# Reshaping a nanobody against a UDP-glucose/GDP-mannose dehydrogenase N-terminal domain

The starting design is a 116-residue nanobody directed at a UDP-glucose/GDP-mannose dehydrogenase N-terminal domain-containing protein from Opisthokonta. The target shown may be just one domain of that protein.

Target sequence: MVTKICGIGAGYVGGSTLSVIAKYCPEIQVTIVDISQKLIDQWNSDVLPIYEPGLDEIVHKVRGKNLFFSTDVDNAIDQAEVIFISVDTPTKKYGMGQVSI

Starting nanobody: QVQLVESGGGLVRTGGSLRLSCAASGSNSNLLLTKWYRQAPGLQREWIATILIGGRKKYASSVEGRFTGSRENEETVYLYLNNLEPEDTAVYYCEVRLIFSGERYWGQGTQVTVSS

A model of the two together, with the target as the first chain:
């Protein structure tokens, strides 16, 4: 059973989609990573970097519980059983993930 | 089985430019994360650049503004070295992590020598 997933890319798609997974699957640890410290700091702040209806409530409910935002990309990859890629590449699925250009 | 090959090193004069290549081949060799390091004689290995899938990039302050990473395709990353100085003389290495496995691979290193 999958218990730890990592999302590569803390942009609009990655941030919103994987936060929803964390809400509905509290037994799964979701770690979203990016190499931009500024972006990760925004996700960890009171004011999220993006607006989506309902997202603010979701993130504040599960952030720090089973949803984490980090710049430690290597550690998150090492710990994850499944990796989602949600950066700007062609739309493509890897395992349970989506890849975009 | 994945093979990782670094290339593009050489001898250049101060102010010159080189393009280093980090290329993977084999099954499931698509790059997730590429890091560039260098090691000058008698010094510790120094991180200089990270290129993430999707094009996001980060550089050490020692090279920022002079070095540029780019993702050529799913298996190949370049590092453009511009305005080279003698202090940039080192063996340059890439470390990659693959999409499908997360496995790490190192290249053999490519020598960059900058003469006065």
């Amino acid at each position: 059973m999958v218990t730890k997933i990592c999302g590569i890319g803390a942009g609009y798609v990655g941030g919103s989609t994987l936060s929803v997974i964390a809400k509905y699957c509290p037994e799964i640890q979701v770690t979203i990573v990016d190499i931009s410290q500024k972006l990760i700091d925004q996700w960890n702040s009171d004011v999220l970097p993006i607006y989506e209806p309902g997202l603010d409530e979701i993130v504040h409910k599960v952030r720090g519980k089973n949803l984490f935002f980090s710049t430690d990309v290597d550690n998150a990859i090492d710990q994850a059983e499944v990796i989602f890629i949600s950066v700007d590449t062609p739309t493509k699925k890897y395992g349970m993930g989506q890849v975009s250009i | 089985q994945v093979q990782l090959v670094e290339s593009g090193g050489g001898l250049v004069r101060t102010g010159g430019s080189l393009r280093l290549s980090c290329a993977a081949s084999g099954s499931n060799s698509n790059l997730l994360l590429t890091k560039w390091y260098r090691q000058a004689p008698g010094l510790q290995r120094e991180w200089i650049a990270t290129i993430l899938i999707g094009g996001r990039k980060k550089y050490a302050s020692s090279v920022e503004g002079r070095f540029t990473g780019s993702r050529e395709n799913e298996e190949t990353v370049y590092l453009y070295l511009n305005n080279l100085e003698p202090e940039d003389t080192a063996v340059y290495y890439c470390e990659v992590r693959l999409i499908f496995s997360g496995e790490r691979y190192w290249g053999q290193g490519t020598q960059v020598t900058v003469s006065s």

Residues are numbered sequentially along each chain, not by an antibody scheme. All structures here are computer models, and every verdict on binding is a prediction drawn from them, not a measurement.

The nanobody's Leu32, Thr50, Leu52, Ile53 and Ile99 cover a largely hydrophobic target surface that includes Ile8, Ile35, Ile85, Val87 and Tyr94. Its Lys35, Arg97 and Arg104 form salt bridges to a target helix carrying Asp74 and Asp78, while its Arg56 pairs with target Asp34. Each round is compared with the parent sequence, the best design up to that point.

## Round 1: L33D

L33D is predicted to be very harmful. The CDR1 leucine only grazes target Val73 and Asp74, yet with aspartate there the model finds no reliable pose. A negative charge probably sits badly between a hydrophobic side chain and another acid.

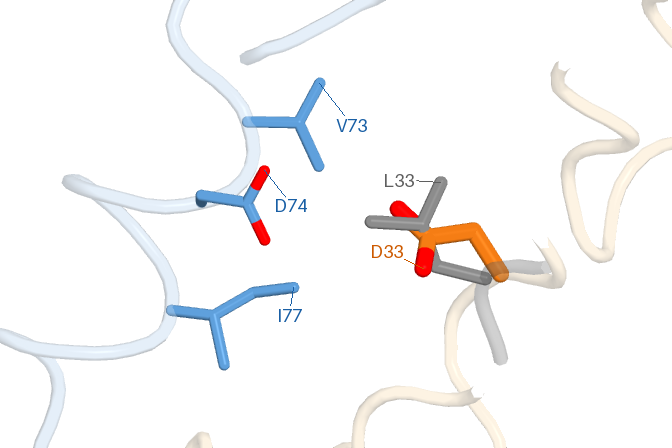
L33D laid onto the parent's pose near target Val73, Asp74 and Ile77, with the old side chain gray, the new one orange and target residues blue. Each close-up shows one of several predicted models, with close polar atoms joined by dashes; some don't hold up in repeat predictions, and the text doesn't count them.

## Round 2: R97L + I99T

Together, R97L + I99T are predicted to do great harm, leaving no convincing complex. In CDR3, Arg97 bridges target Asp74 and Asp78 and rests on Ile77, while Ile99 lies against target Ile85 and Tyr94. Leucine cannot form salt bridges and threonine brings polarity to a hydrophobic contact, so either could be responsible.

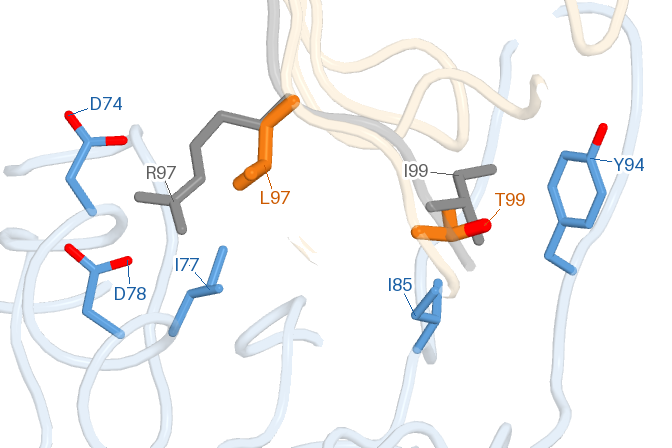
R97L + I99T with target Asp74, Ile77, Asp78, Ile85 and Tyr94.

## Round 3: I99V

The prediction for I99V is helpful. Valine keeps the contact with target Ile85 but gives up Tyr94. Elsewhere, binder Leu33 settles against target Val73, and binder Arg97 gains a hydrogen bond to the backbone of target Asp74. A slightly smaller hydrophobic side chain may let its neighbors seat better. I99V enters the parent sequence.

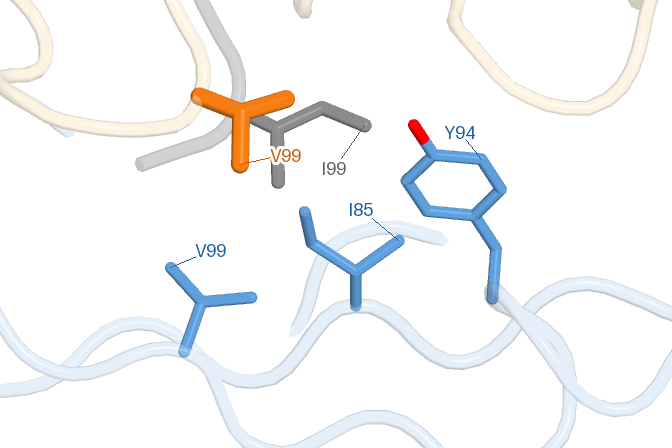
I99V with target Ile85, Tyr94 and Val99.

## Round 4: L33I

L33I comes out as harmful in the prediction. Leucine leans on target Val73, whereas isoleucine meets Ile77 instead, and binder Arg56 loses touch with target Ser36. Since the two side chains are isomers, shape seems to matter here as well as hydrophobicity. Leu33 stays.

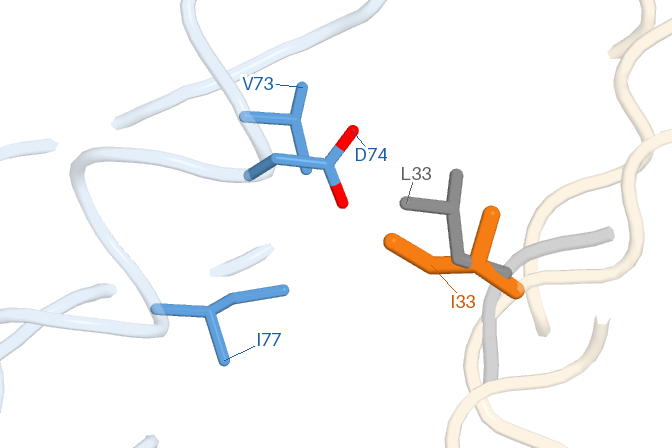
L33I beside target Val73, Asp74 and Ile77.

## Round 5: R56F + F100Y + S101A

Severe harm is predicted for R56F + F100Y + S101A, and no dependable pose emerges. Arg56 in CDR2 lies along target Asp34, Ile35 and Ser36, pairing with the aspartate. Binder Phe100 and Ser101 have no lasting target contacts, so the lost salt bridge is the leading suspect, though it is not tested alone.

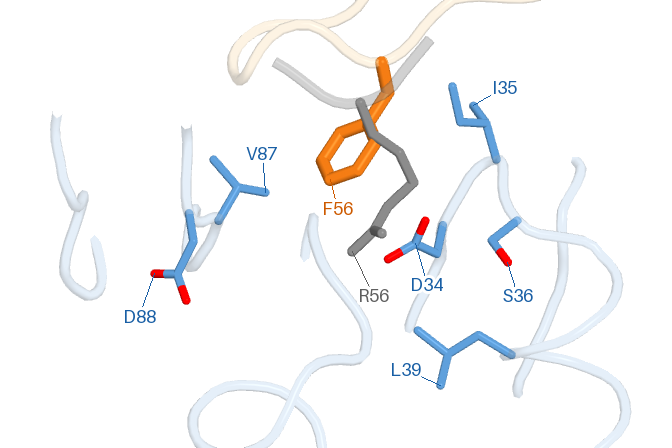
R56F among target residues including Asp34, Ile35 and Ser36.

## Round 6: F100Y

By itself, F100Y is predicted to be harmless, with no clear gain. The tyrosine just brushes target Val99 and Ser100, and binder Arg97 loses its backbone hydrogen bond to target Asp74. This suggests that the previous round's damage comes from its other substitutions. The parent sequence is unchanged.

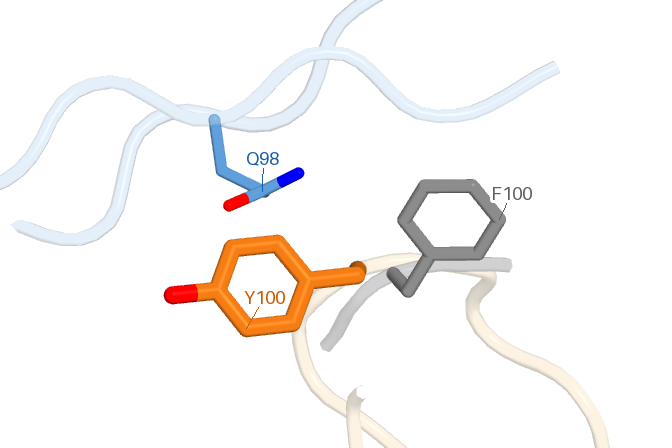
F100Y near target Gln98.

## Round 7: K58E + G102R

K58E + G102R is predicted to be helpful. In CDR2, Glu58 packs against target Ile35, which lysine hardly reached. In CDR3, Gly102 only skims target Ile77, but arginine hydrogen-bonds to the backbone of Ile77, Ala80 and Glu81. Backbone carbonyls at the end of a helix are natural partners for its positive tip. The credit cannot be divided, and both substitutions are carried forward.

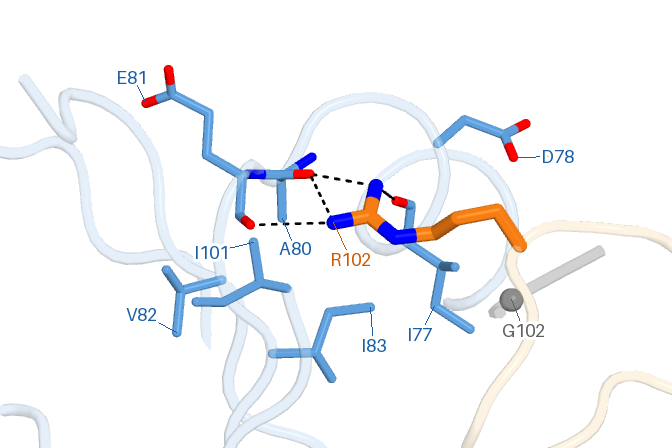
G102R with the target stretch that includes Ile77, Ala80 and Glu81.

## Round 8: R97F + R102H

The model rates R97F + R102H as very harmful and cannot place the nanobody with confidence. Phenylalanine cannot reproduce the salt bridges from Arg97 to target Asp74 and Asp78. Histidine is shorter than arginine and mostly neutral, probably a poor match for the target backbone at Ile77, Ala80 and Glu81. Both arginines remain.

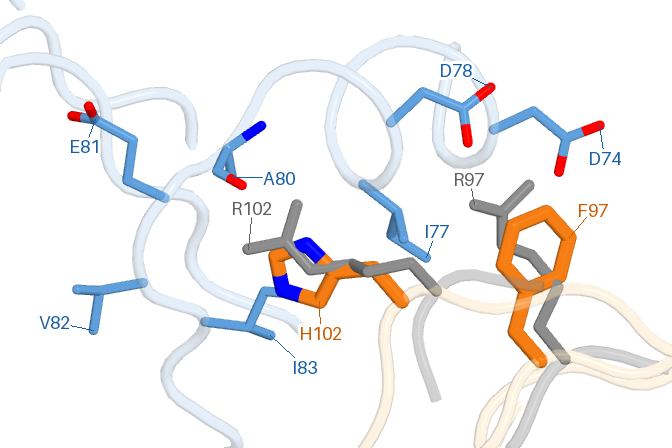
R97F + R102H with target Asp74, Ile77, Asp78, Ala80 and Glu81.

## Round 9: L33Y + T50L + K57L

For L33Y + T50L + K57L, the predicted effect is strongly harmful. Tyr33 trades target Val73 for Asp74 and Ile77, even hydrogen-bonding to the aspartate. Leu50 loosens threonine's contact with target Ile35, which position 57 scarcely reaches either way. Binder Leu52, Ile53 and Arg56 lose contact with target Ile35, Val87 and Ser36, respectively. The bulkier residues may unseat CDR2, and the trio is discarded.

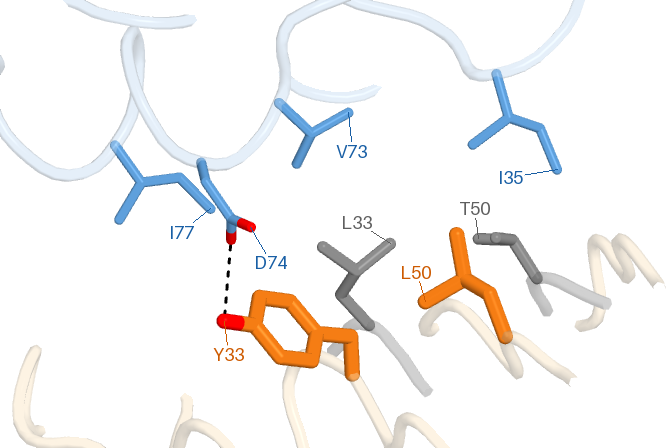
L33Y and T50L with target Ile35, Val73, Asp74 and Ile77.

## Round 10: L98A + R102G

L98A + R102G is expected to be highly harmful. Returning to glycine removes the hydrogen bonds to the target backbone at Ile77, Ala80 and Glu81, and binder Ile53 slips off target Val87. Position 98 has no stable target contact before or after, but leucine could support the CDR3 loop from within. The blame therefore cannot go to glycine alone, and neither substitution is kept.

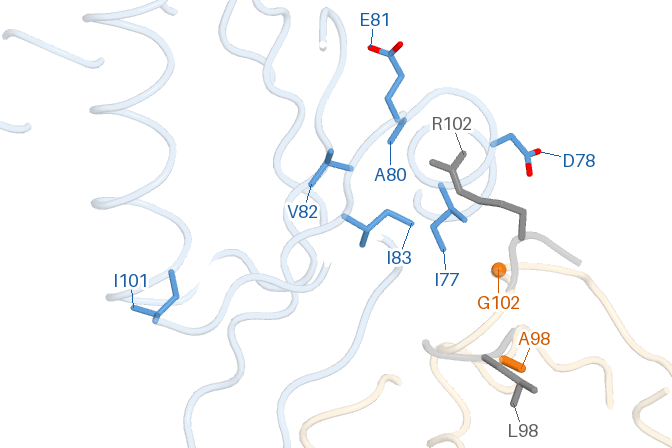
L98A + R102G with target residues including Ile77, Ala80 and Glu81.

## Round 11: R56V + K57L + R104H

The combination R56V + K57L + R104H is predicted to be very harmful, with no trustworthy pose. It removes the arginines that pair with target Asp34 and Asp78, along with a lysine at the fringe of target Ile35. Shedding so much positive charge against these acidic sites is a plausible cause.

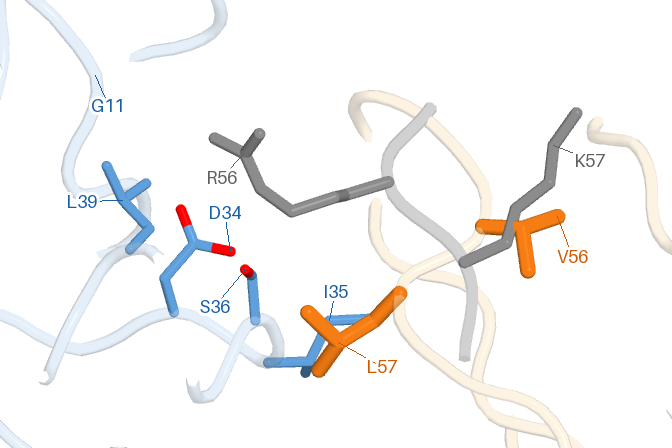
R56V and K57L laid onto the parent's pose near target Asp34, Ile35 and Ser36.

## Round 12: I53T + G54A + R102S

Heavy harm is the prediction for I53T + G54A + R102S, whose placement is left uncertain. Threonine makes the contact with target Ile85 and Val87 more polar, alanine may restrict the CDR2 turn beside target Val87 and Asp88, and serine lacks arginine's reach toward the target backbone. Any of these could contribute.

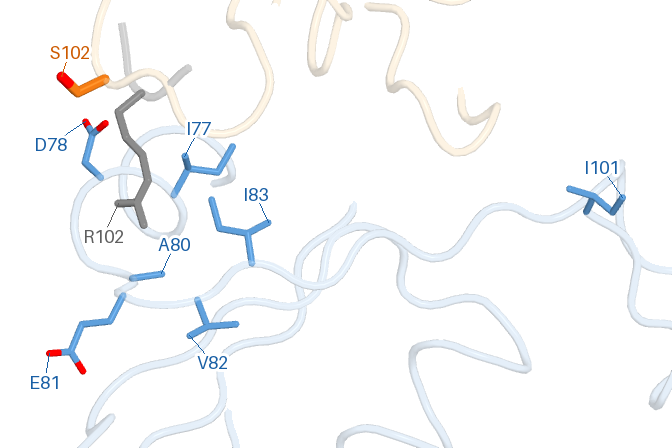
R102S near target Ile77, Ala80 and Glu81.

## Round 13: V99Y + R104Y

V99Y + R104Y is predicted to be harmful. The binder's valine touches target Ile85 and makes a backbone hydrogen bond with target Ser100, but Tyr99 finds no steady partner. Tyr104 hydrogen-bonds to target Asp74 in place of the salt bridge to Asp78. The pose shifts, and binder Leu32 leaves target Ile8 and Ile85. The rings appear to disturb the fit, and the parent sequence stands.

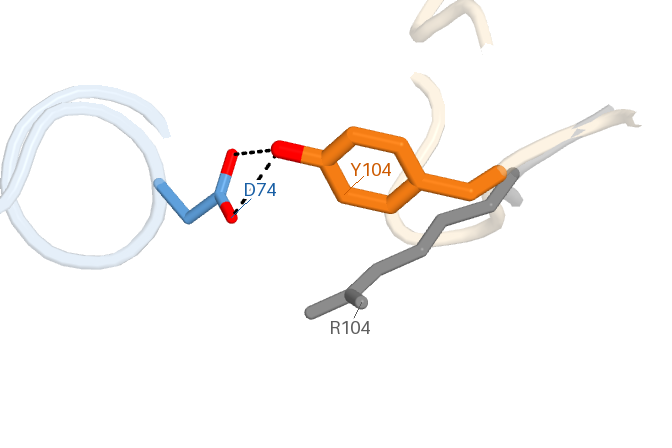
R104Y beside target Asp74, with the parent laid onto the new pose.

## Round 14: N30D + F100Y + E103R

Taken together, N30D + F100Y + E103R are predicted to be helpful. Asn30 in CDR1 has no regular partner, whereas aspartate forms a salt bridge with target Lys92 and both hydrogen-bonds to and rests on Tyr94. Tyr100 firms up a faint contact with target Gln98, while position 103 stays clear of the target. Because F100Y alone was neutral in an earlier parent, Asp30 is an appealing but unproven explanation. All three join the parent sequence.

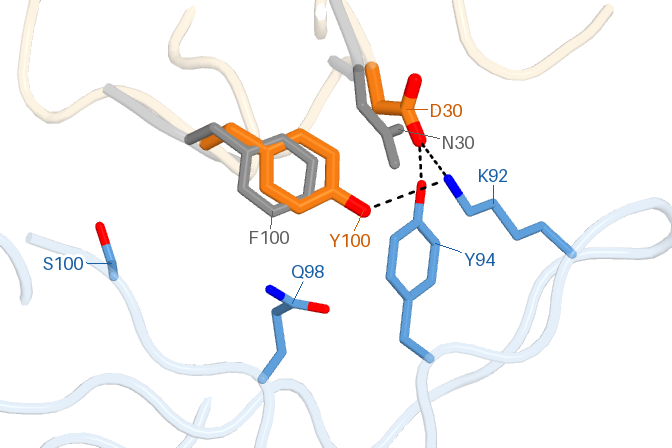
N30D and F100Y with target Lys92, Tyr94, Gln98 and Ser100.

## Round 15: R102W

On its own, R102W is predicted to be harmful. In this parent, Arg102 hydrogen-bonds to the backbone of target Ile77 and Ala80 and lies against Ile83. Tryptophan spreads over target Ile77, Val82, Ile83, Gln98 and Ser100 and hydrogen-bonds to Gln98. That broader contact apparently does not make up for arginine's charge and backbone bonds, so Arg102 stays.

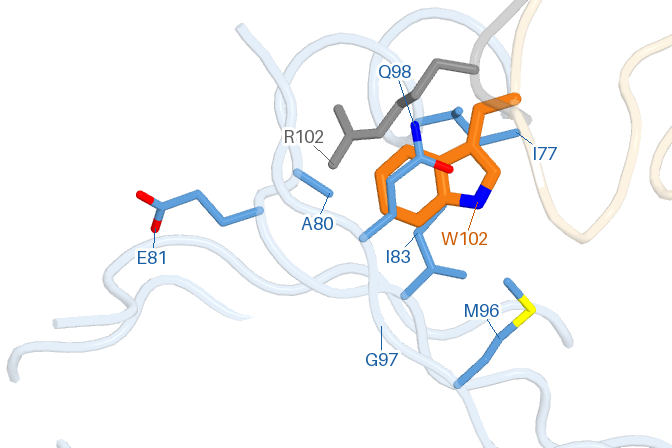
R102W with target residues including Ile77, Ala80, Ile83 and Gln98.

## Round 16: R102F

R102F also gives a harmful prediction. The ring sits on target Ile77 and Ile83 but cannot donate arginine's hydrogen bonds. Binder Ile53 also parts from target Ile85, and the binder's framework Glu74 loses its hydrogen bond to target Thr89. Again, hydrophobic contact seems a poor exchange at this position.

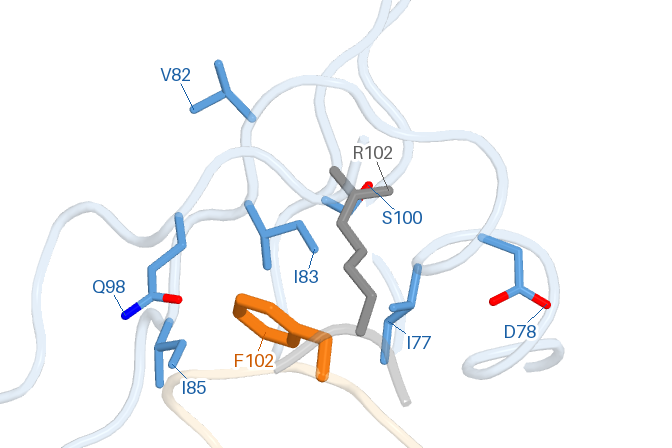
R102F with target residues including Ile77, Val82 and Ile83.

## Round 17: R102W + R104Y

Pairing R102W + R104Y is predicted to be harmful. Trp102 covers target Ile77, Val82, Ile83, Val99 and Ser100, and Tyr104 hydrogen-bonds to target Asp74. Gone are the backbone bonds from Arg102 and the salt bridge from Arg104 to target Asp78. Neutral rings seem to suit this acidic region less well than arginines, and the pair is not retained.

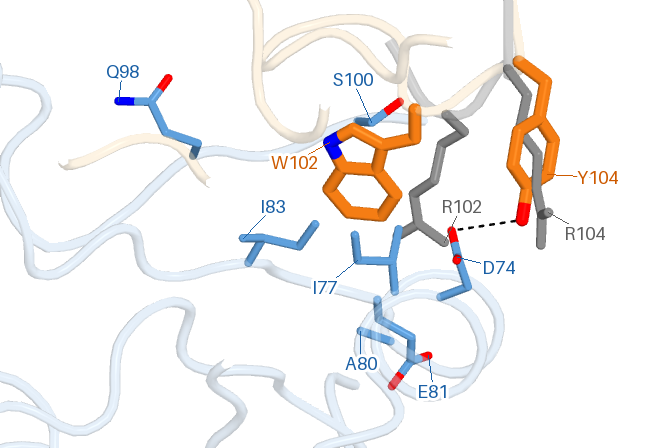
R102W + R104Y with target residues including Asp74, Ile77, Ala80 and Ile83.

## The resulting design

The best design overall comes from round 14 and carries N30D + K58E + I99V + F100Y + G102R + E103R. It is predicted to bind far better than the start, with moderate confidence in the modeled interface.

Final nanobody: QVQLVESGGGLVRTGGSLRLSCAASGSNSDLLLTKWYRQAPGLQREWIATILIGGRKEYASSVEGRFTGSRENEETVYLYLNNLEPEDTAVYYCEVRLVYSRRRYWGQGTQVTVSS

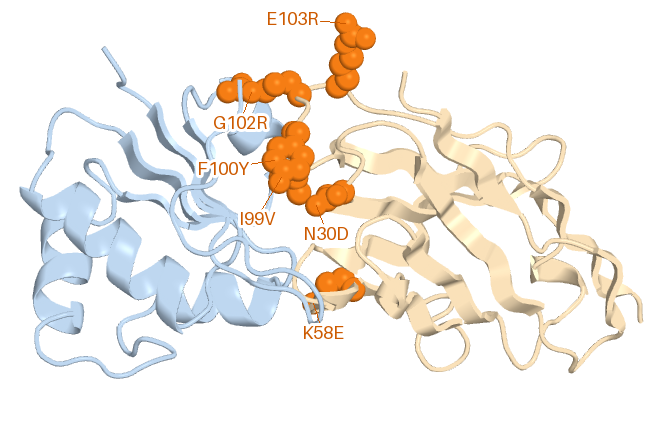
The whole final complex, with the target pale blue, the nanobody pale orange and side chains that differ from the start as orange spheres.

## What this target wants

The predictions favor positive charge facing the target's acids: binder Lys35, Arg97 and Arg104 at Asp74 and Asp78, and binder Arg56 at Asp34. Every variant replacing one of these arginines fares worse, although always alongside other substitutions. The most direct evidence is at binder position 102, where arginine reaches the backbone at the end of the target helix and outperforms both tryptophan and phenylalanine.

On the hydrophobic surface, the models favor modest aliphatic side chains. Binder Leu32, Leu52 and Ile53, together with Thr50, cover target Ile8, Ile35, Ile85 and Val87. Leucine is preferred at binder position 33 against target Val73, and valine at position 99 against target Ile85.

Around the rim, the favored design places Asp30 by target Lys92 and Tyr94, Glu58 by target Ile35 and Ser36, and Tyr100 by target Gln98, though none is shown to help alone. Its framework Glu74 adds hydrogen bonds to the target loop at Thr89, Thr91 and Lys92.

The predictions argue against an acid at binder position 33, against stripping arginines from the interface, and against trading salt bridges or backbone hydrogen bonds for aromatic bulk, even when the ring touches more of the target.